# Side-chain preferences at an antibody interface with a DUF2007 protein

## The starting interface

The starting design was a 235-residue antibody Fv, modelled against a largely helical face of a DUF2007 domain-containing protein from Cyanobacteriota.

Target sequence: METKEKIEFAGLPLAVYREIAAHLRQVEGVEVDLIPQSSPQFDYNQSQIGGLWMSWTLNASSKSRQRVKQILAYYQAKLL

Starting design: VH: QVQLVQSGAEVKKPGASVKVSCKASGYTYTPDFTNWVRQATGQGLEWMGWMDFNEGMTGYAQKFQGRVTMTRNTSISTAYMELSSLRSEDTAVYYCARFILIRRGGGLGSVEVWGQGTTVTVSS VL: QSVLTQPPSVSAAPGQKVTISCSGSSSNIGSEPIYWYQQLPGTAPKLLIYSNNKRPSGIPDRFSGSKSGTSATLGITGLQTGDEADYYCGTYLLGPTLSWVFGGGTKLTVL

Modelled complex:
């Protein structure tokens, strides 16, 4: 059974979230959904993208969890 | 502002181990990522590995695989790097560099902070 | 994976402009964001530029970065004696395993 985790970083455009999602989807045992915004808001970049939902399939390996951490750390270096 | 304070200088004999600490101050618990980098006198920066601070998952540079162990104590926001089977070539300044998640408007951002460095001298 | 190549030294007079190059390959500079670090004598490195051309808060705009093809450049204008330092380019390689790669460093002398 899977548990969903929300990934939400300040100021990331849709293209970067799609890039993150693409890397995460290549990891065995990981599924990813973009969190769309249904209506326009005054907070343009953040209001258009709410983040990512990431979920694990049954007992994803420790290697899969380690790879997710590497992917997220790679993008974390861009959050300055 | 967050500061990283590292443990003091160490003098070791070949074959010994050293454990360097890196404590964050001025900061409450947040998810972060710790890198360790060393620099021999007159040389460039050499990456040793990373550690996810919250879960303690690690990845080591191949050169140090089998000799380096990175750990942490989350209750005191301190990361550790232990290097075993020391040789004279391990004489260097050892730095921690942490990516610390912080709250910004509308989500999480990060800052990159370096410790002051720890000199480790390996001599017979 | 690939070595990032920097000139070993550069120099310029106060008030002048200098550039520091960082050369790599399609597998690093060509595909990855580049970071620049300043290391003043006797101190830890400090981040100057992230994601090719962005400045962290507190870094003055006389420091700039750019990237073209497999080469990146740090630009420093209005040189001050306090800019005398070692400068490193670096990048994170996501590859099969995450790694952090640095150039060999460039010593800037302000004469």
């Amino acid at each position: 059974m899977e548990t969903k985790e929300k990934i939400e970083f300040a100021g990331l455009p849709l293209a970067v979230y799609r890039e993150i999602a693409a890397h995460l989807r290549q990891v065995e045992g990981v599924e990813v959904d973009l969190i769309p915004q249904s209506s326009p808001q005054f907070d343009y970049n953040q209001s258009q993208i709410g983040g990512l939902w990431m979920s694990w399939t049954l007992n994803a390996s420790s290697k899969s969890r380690q790879r997710v951490k590497q992917i997220l750390a790679y993008y974390q270096a861009k959050l300055l | 502002q967050v500061q990283l304070v590292q443990s003091g200088a160490e003098v070791k004999k070949p074959g010994a181990s050293v454990k360097v600490s890196c404590k964050a101050s001025g900061y409450t618990y947040t998810p972060d990522f710790t890198n360790w980098v060393r620099q021999a006198t007159g040389q460039g920066l050499e990456w040793m590995g990373w550690m996810d601070f919250n879960e303690g998952m690690t990845g080591y540079a191949q050169k140090f695989q089998g000799r380096v162990t990175m750990t942490r104590n989350t209750s005191i926001s301190t990361a550790y790097m232990e290097l075993s089977s020391l040789r004279s070539e391990d004489t260097a300044v050892y730095y921690c560099a942490r990516f610390i998640l912080i709250r910004r408007g509308g989500g999480l951002g990060s800052v990159e902070v370096w410790g002051q460095g720890t000199t480790v001298t390996v001599s017979s | 994976q690939s070595v990032l190549t920097q000139p070993p030294s550069v120099s310029a007079a106060p008030g002048q402009k200098v550039t520091i190059s960082c050369s790599g390959s399609s597998s690093n500079i060509g595909s990855e964001p580049i970071y620049w670090y300043q290391q003043l004598p006797g101190t830890a490195p400090k981040l100057l530029i992230y994601s090719n051309n962005k400045r962290p808060s507190g870094i003055p705009d006389r420091f700039s970065g750019s990237k073209s093809g497999t080469s990146a450049t740090l630009g420093i204008t209005g040189l001050q004696t306090g800019d005398e330092a070692d400068y490193y380019c670096g990048t994170y390689l996501l590859g099969p395993t995450l790694s952090w790669v640095f150039g060999g460093g460039t010593k800037l002398t302000v004469l």

All structures and changes in binding described here were computed, and none was measured experimentally. Binder residues carry the prefix HC (heavy chain) or LC (light chain), and unprefixed residues belong to the target. Numbering is sequential along each chain and follows no antibody scheme.

CDR-H2 covered one end of the target helix, where HC M57 rested on R65, HC W50 lay across Q66, K69 and Q70, and HC D52 and HC E55 formed salt bridges with K69. HC F33 met K69 and A73, while CDR-H3 reached Q76, A77 and the loop residue A10. The light chain surrounded Y74, hydrogen-bonded to R67 through its CDR-L3 backbone, and extended to K78 and L80. Each step introduced one mutation into the current lead, the best design up to that point, and was judged against it.

## The heavy-chain loops

In step 1, the prediction was that binding would be much poorer if HC R104L was made. This CDR-H3 arginine had only grazed A10, L79 and L80, and the leucine variant could not be placed reliably on the target. Such light contacts did not explain so large a loss.

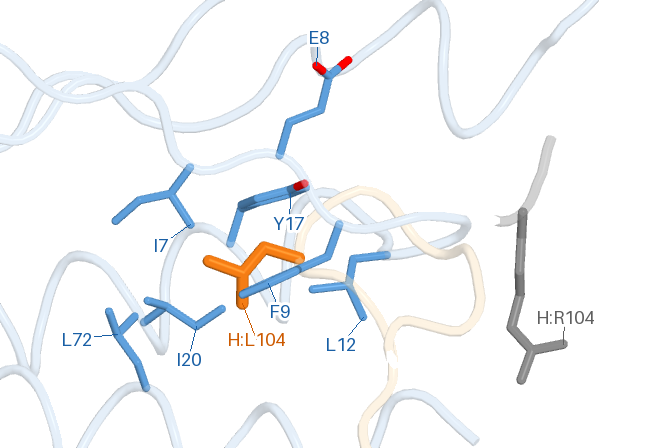
HC R104L overlaid on the earlier pose near E8, F9 and L72, with the old side chain gray, the new one orange and target residues blue. Here and below, any dashes link polar atoms that lie close in one sampled model; the discussion ignores those that don't recur across predictions.

HC P31R, in step 2, counted as a predicted loss for binding. The proline in CDR-H1 had brushed Q76, and with arginine in this design the model found no dependable binding arrangement. The contacts gave no clear reason, and the starting design was retained.

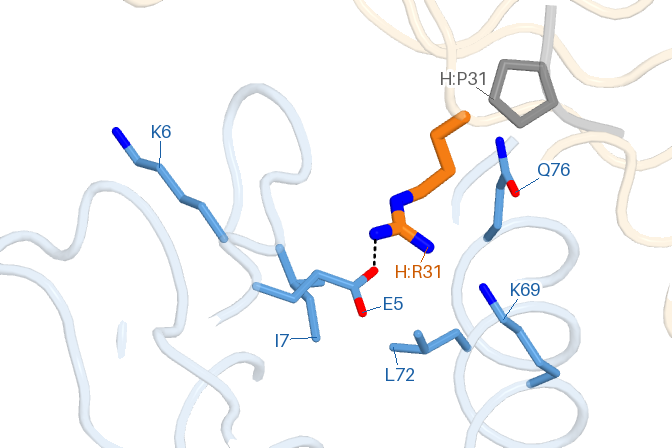
HC P31R with target residues E5, K6, I7, K69, L72 and Q76.

Applied to the current lead in step 3, HC M57D strongly disfavored predicted binding. Methionine had lain against R65, and the aspartate variant had no well-defined pose. Although an acid beside an arginine might seem attractive, this position probably needed nonpolar contact with the arginine's long stem. Aspartate also added negative charge to a loop already carrying HC D52 and HC E55.

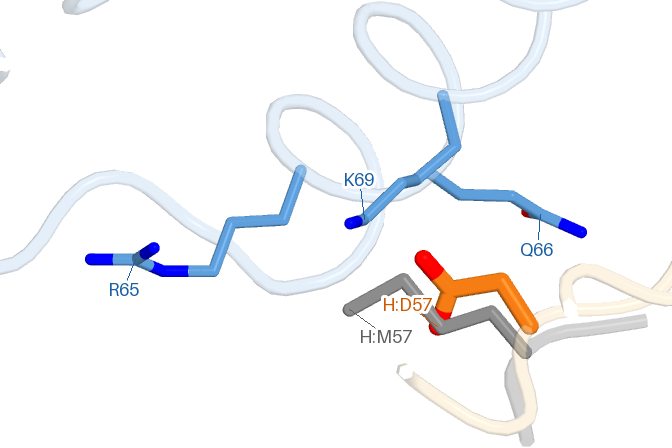
HC M57D overlaid on the earlier pose, beside R65, Q66 and K69.

With HC M57I, in step 4, the binder was predicted to grip the target better. Isoleucine kept the contact with R65 and also reached Q66 and K69, although LC L94 lost its packing against R67. A branched, less flexible hydrocarbon apparently fitted the aliphatic parts of these polar helix residues better than methionine had. This variant became the current lead.

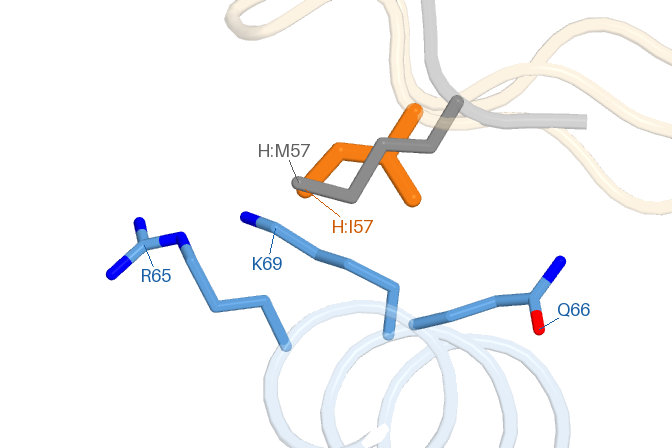
HC M57I beside R65, Q66 and K69.

If HC D32K was added, as in step 5, binding was expected to be poorer. Lysine settled against Q76, which aspartate had hardly reached, and packing appeared between HC E55 and K69 and between LC L94 and R67. However, Q76 lost its hydrogen bond to the HC F99 backbone and its packing with HC L101, while HC W50 drew away from Q66. The new contacts seemed to be worth less than those they displaced.

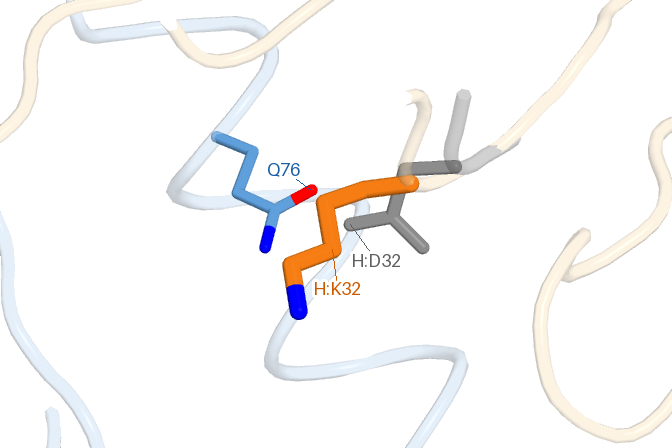
HC D32K next to Q76.

## The light chain around Y74

Step 6, LC L94I, amounted to a large setback for predicted binding. The CDR-L3 leucine had nestled against Q70, I71 and Y74, whereas its isomer gave no trustworthy pose. Since size and hydrophobicity were essentially unchanged, shape was the likely cause: isoleucine branches next to the backbone, where there may have been little room.

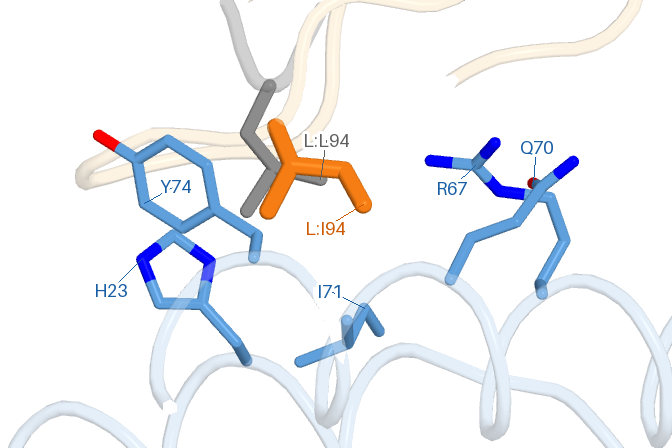
LC L94I among H23, R67, Q70, I71 and Y74.

Introduced into the current lead in step 7, LC E32I weighed heavily against modelled binding. The CDR-L1 glutamate had both lain against Y74 and hydrogen-bonded to it, and the variant's placement was uncertain. Isoleucine has no side-chain acceptor, which suggested that the tyrosine needed a polar partner at this position.

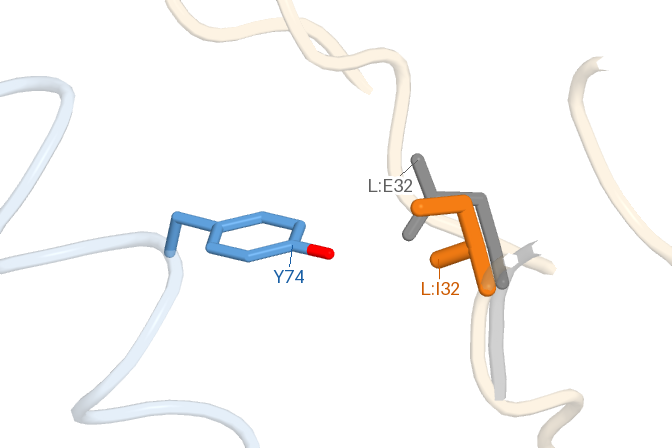
LC E32I overlaid on the earlier pose, next to Y74.

## The heavy-chain rim

With HC S110L, in step 8, the modelled grip on the target was weaker. Serine had sat against L79, while leucine met Q76 and L80. Packing was gained between HC E55 and K69 and between LC Y35 and L80, but Q76 lost its hydrogen bond to HC F99 and its packing with both HC F99 and HC L101. As in step 5, a larger side chain appeared to disturb the hold of CDR-H3 on Q76.

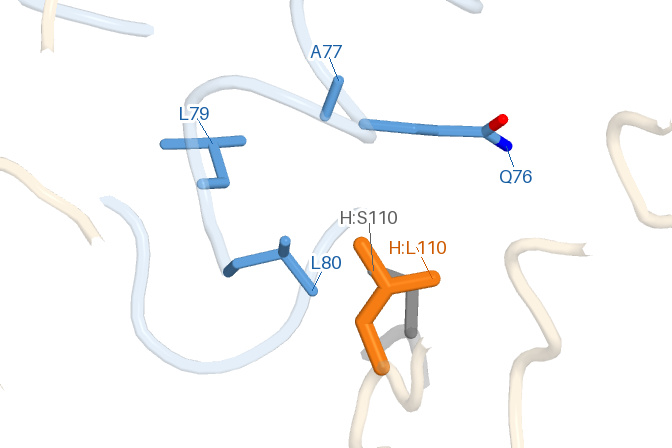
HC S110L with Q76, A77, L79 and L80.

When HC P31R was made again in step 9, now alongside HC M57I, binding was predicted to be much better. Proline had made no persistent contact in the current lead. Arginine hydrogen-bonded to the backbone of E8, lay against F9, and bonded to Q76 through both its backbone and its side chain. HC L108 exchanged its backbone hydrogen bond with A10 for packing against F9 and A10, while HC F99 and HC L101 lost their packing with Q76.

The long side chain, rich in hydrogen-bond donors, probably helped by engaging the target's loop and helix together. Only HC M57I distinguished this variant from that of step 2, so the value of the arginine depended on its background, although the contacts did not show how the positions were coupled. The double mutant became the current lead.

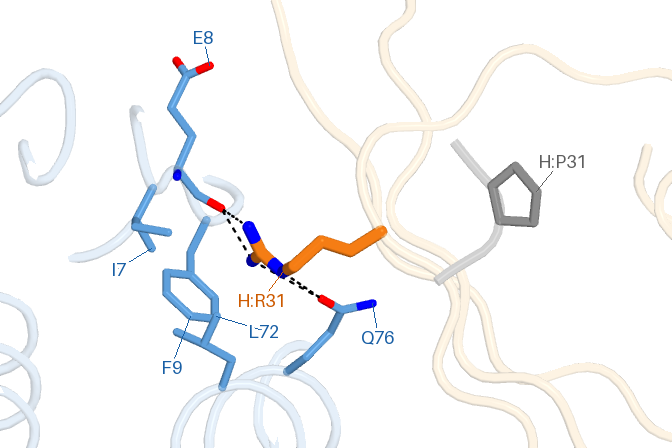
HC P31R with I7, E8, F9, L72 and Q76, the old binder overlaid on the new pose.

## Aliphatic side chains along the helix

HC I57V, in step 10, ranked as a large predicted loss. Valine still touched Q66 and K69 but no longer reached R65. HC F33 and HC W50 lost packing with K69 and Q66, respectively, and the salt bridge from HC D52 to K69 disappeared. New contacts from LC Y35 to A77 and K78, and from LC S51 to K78, did not compensate. The extra carbon of isoleucine may have helped to seat this whole end of the interface.

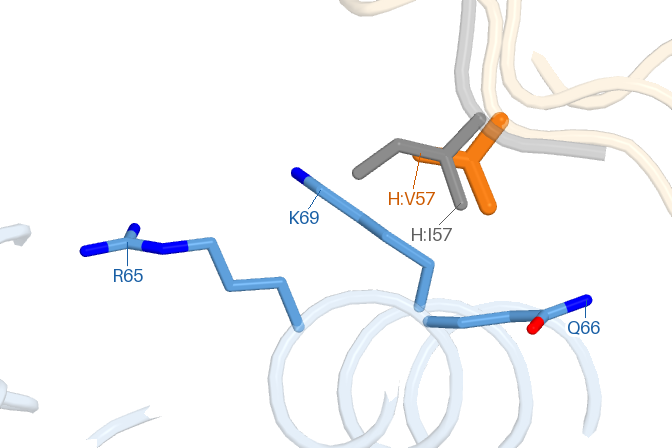
HC I57V beside R65, Q66 and K69.

Applied to the new lead in step 11, LC L94I again strongly disfavored computed binding. Leucine by now touched R67, Q70, I71 and Y74 and made a backbone hydrogen bond to R67, while isoleucine once more left the complex poorly defined. The same result in a second background supported a local requirement for side-chain shape.

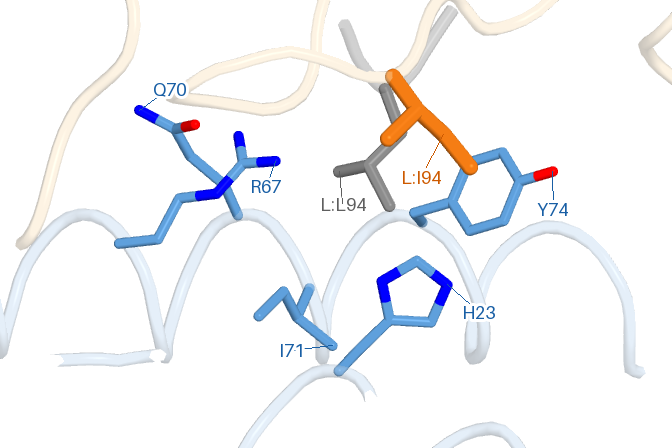
LC L94I overlaid on the earlier pose, among H23, R67, Q70, I71 and Y74.

## CDR-H1 and CDR-H3 around Q76

Carrying HC I100N, the binder of step 12 was expected to hold the target far less well. Isoleucine had only skimmed Q76, yet the asparagine variant could not be positioned with confidence. Direct contacts did not account for this, and the hydrophobic side chain may instead have supported the conformation of CDR-H3.

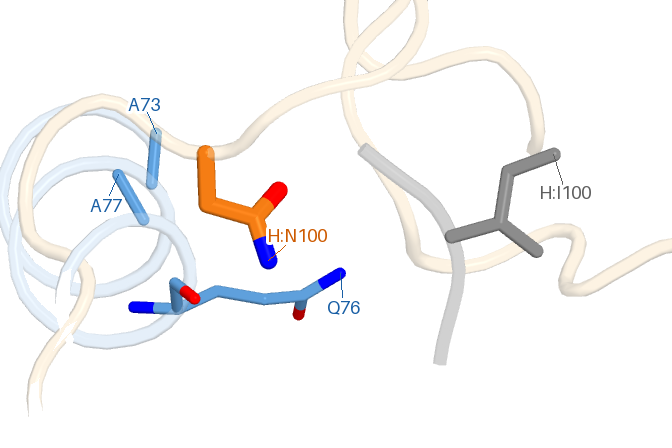
HC I100N overlaid on the earlier pose, near A73, Q76 and A77.

If HC R31Q was made, as in step 13, predicted binding was much poorer. Glutamine kept only a faint contact with Q76, giving up the arginine's hydrogen bonds to E8 and Q76 and its packing with F9. HC R103 also lost a salt bridge to E8, and HC L108 left F9. A shorter, neutral donor seemed unable to span the gap between helix and loop.

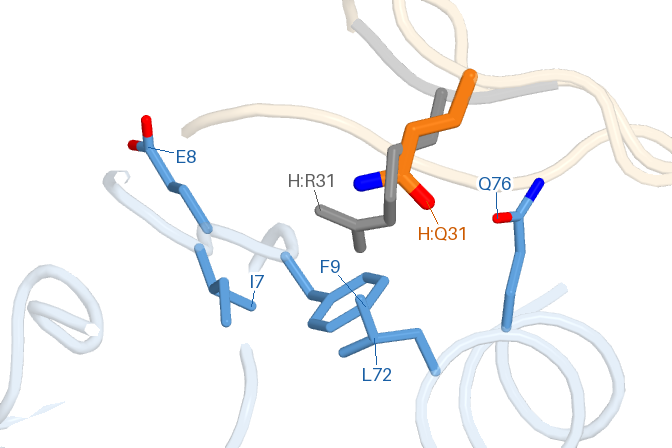
HC R31Q with I7, E8, F9, L72 and Q76.

Step 14, HC L101T, was a heavy loss for modelled binding. Leucine had made only marginal contact with E8, A10 and Q76, and threonine yielded no reliable complex. These contacts were too slight to explain the result, though a smaller, more polar residue might have altered the loop's internal packing.

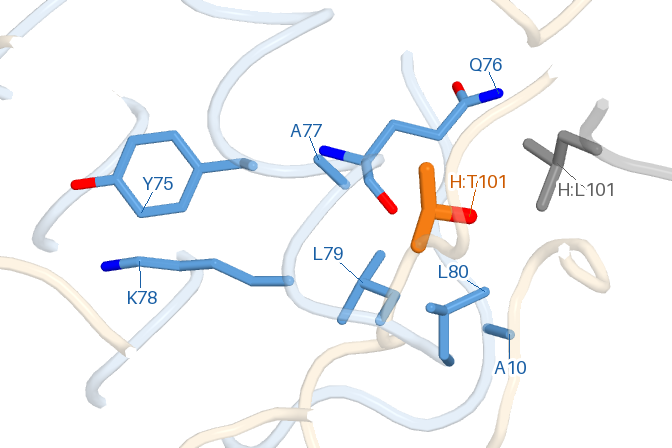
HC L101T overlaid on the earlier pose, near A10 and the stretch from Y75 to L80.

Placed in the current lead in step 15, HC F33I worked strongly against predicted binding. The phenyl ring had covered K69, L72, A73 and Q76, and without it the binder's position was uncertain. Isoleucine preserved hydrophobicity but presumably lacked the broad, flat surface needed to span successive turns of the helix.

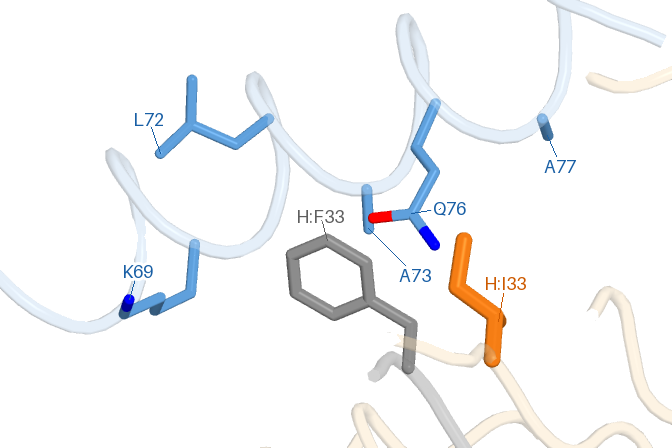
HC F33I against K69, L72, A73, Q76 and A77.

## The E8–A10 loop and the CDR-L3 site

With HC G109T, in step 16, the binder was computed to hold the target more firmly. Threonine, like glycine, only grazed A10, while HC L108 lost its packing with F9 and LC L98 its backbone hydrogen bond to Q70. The contacts therefore did not explain the gain. Replacing glycine may have restricted CDR-H3 to a more suitable shape. The mutation was carried into the current lead.

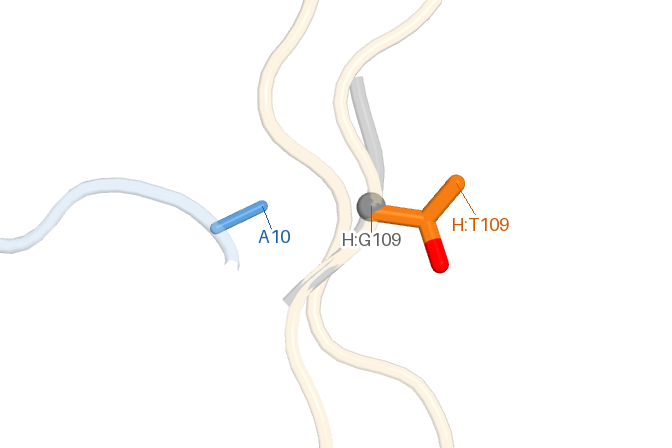
HC G109T next to A10.

Binding was expected to be poorer if HC R103F was made, as it was in step 17. Arginine had formed a salt bridge with E8, whereas phenylalanine found no lasting partner on the target. Loss of the charge pair was the simplest explanation, and added packing between HC E55 and K69 did not offset it.

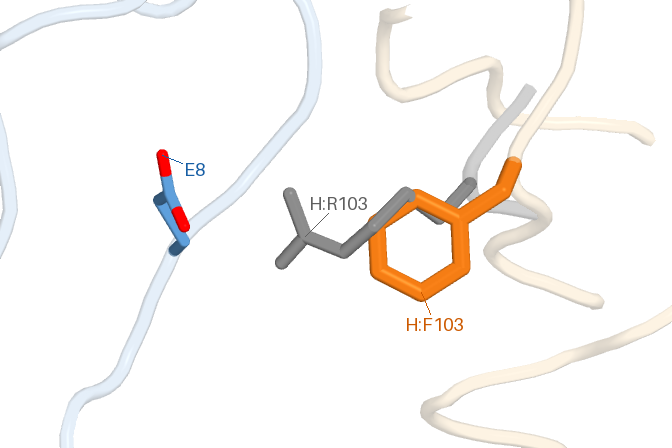
HC R103F next to E8.

LC L94F, in step 18, could be called neutral for predicted binding. Phenylalanine retained the leucine's contacts with R67, I71 and Y74 and exchanged Q70 for H23, while LC L98 gained packing with A73. Like leucine, phenylalanine branches one carbon further from the backbone than isoleucine does, which may explain why its greater bulk was tolerated. The current lead kept its leucine.

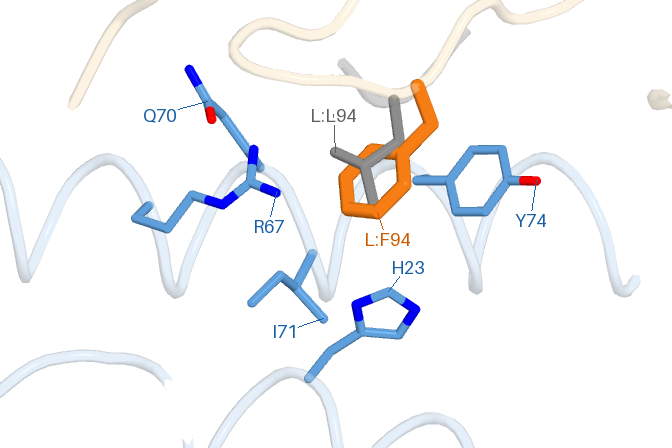
LC L94F among H23, R67, Q70, I71 and Y74.

## The interface as a whole

The best design was that of step 16, which combined HC P31R, HC M57I and HC G109T with an unchanged light chain. Its predicted binding was far better than that of the starting design.

Final design: VH: QVQLVQSGAEVKKPGASVKVSCKASGYTYTRDFTNWVRQATGQGLEWMGWMDFNEGITGYAQKFQGRVTMTRNTSISTAYMELSSLRSEDTAVYYCARFILIRRGGGLTSVEVWGQGTTVTVSS VL: QSVLTQPPSVSAAPGQKVTISCSGSSSNIGSEPIYWYQQLPGTAPKLLIYSNNKRPSGIPDRFSGSKSGTSATLGITGLQTGDEADYYCGTYLLGPTLSWVFGGGTKLTVL

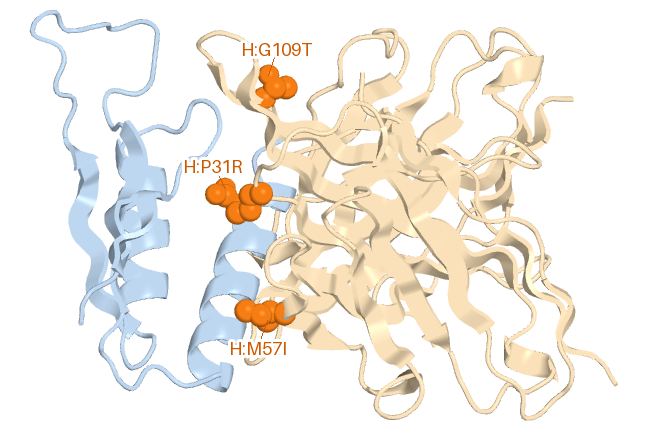
The final complex, with the target pale blue, the binder pale orange and the side chains changed by HC P31R, HC M57I and HC G109T as orange spheres.

Along the helix, the predictions favored nonpolar side chains of particular shapes: isoleucine at HC 57 against R65, Q66 and K69, phenylalanine at HC 33 from K69 to Q76, and leucine or phenylalanine at LC 94 beside I71 and Y74. Around these they favored polar partners, namely glutamate at LC 32 for Y74 and K78, arginine at HC 103 for E8 and, once HC I57 was present, arginine at HC 31 linking E8 and F9 to Q76. HC W50, LC Y92 and the acidic pair HC D52 and HC E55 also contacted the helix, but were not varied. Within CDR-H3, the preferred residues included HC I100, HC L101, HC R104 and HC T109, despite their sparse contact with the target.

The predictions argued against shortening HC 57 or making it acidic, placing isoleucine at LC 94 or HC 33, and exchanging the charged partners of Y74 and E8 for hydrophobic residues. They likewise disfavored small polar residues at HC 100 and HC 101, and larger side chains that approached Q76 from HC 32 or HC 110.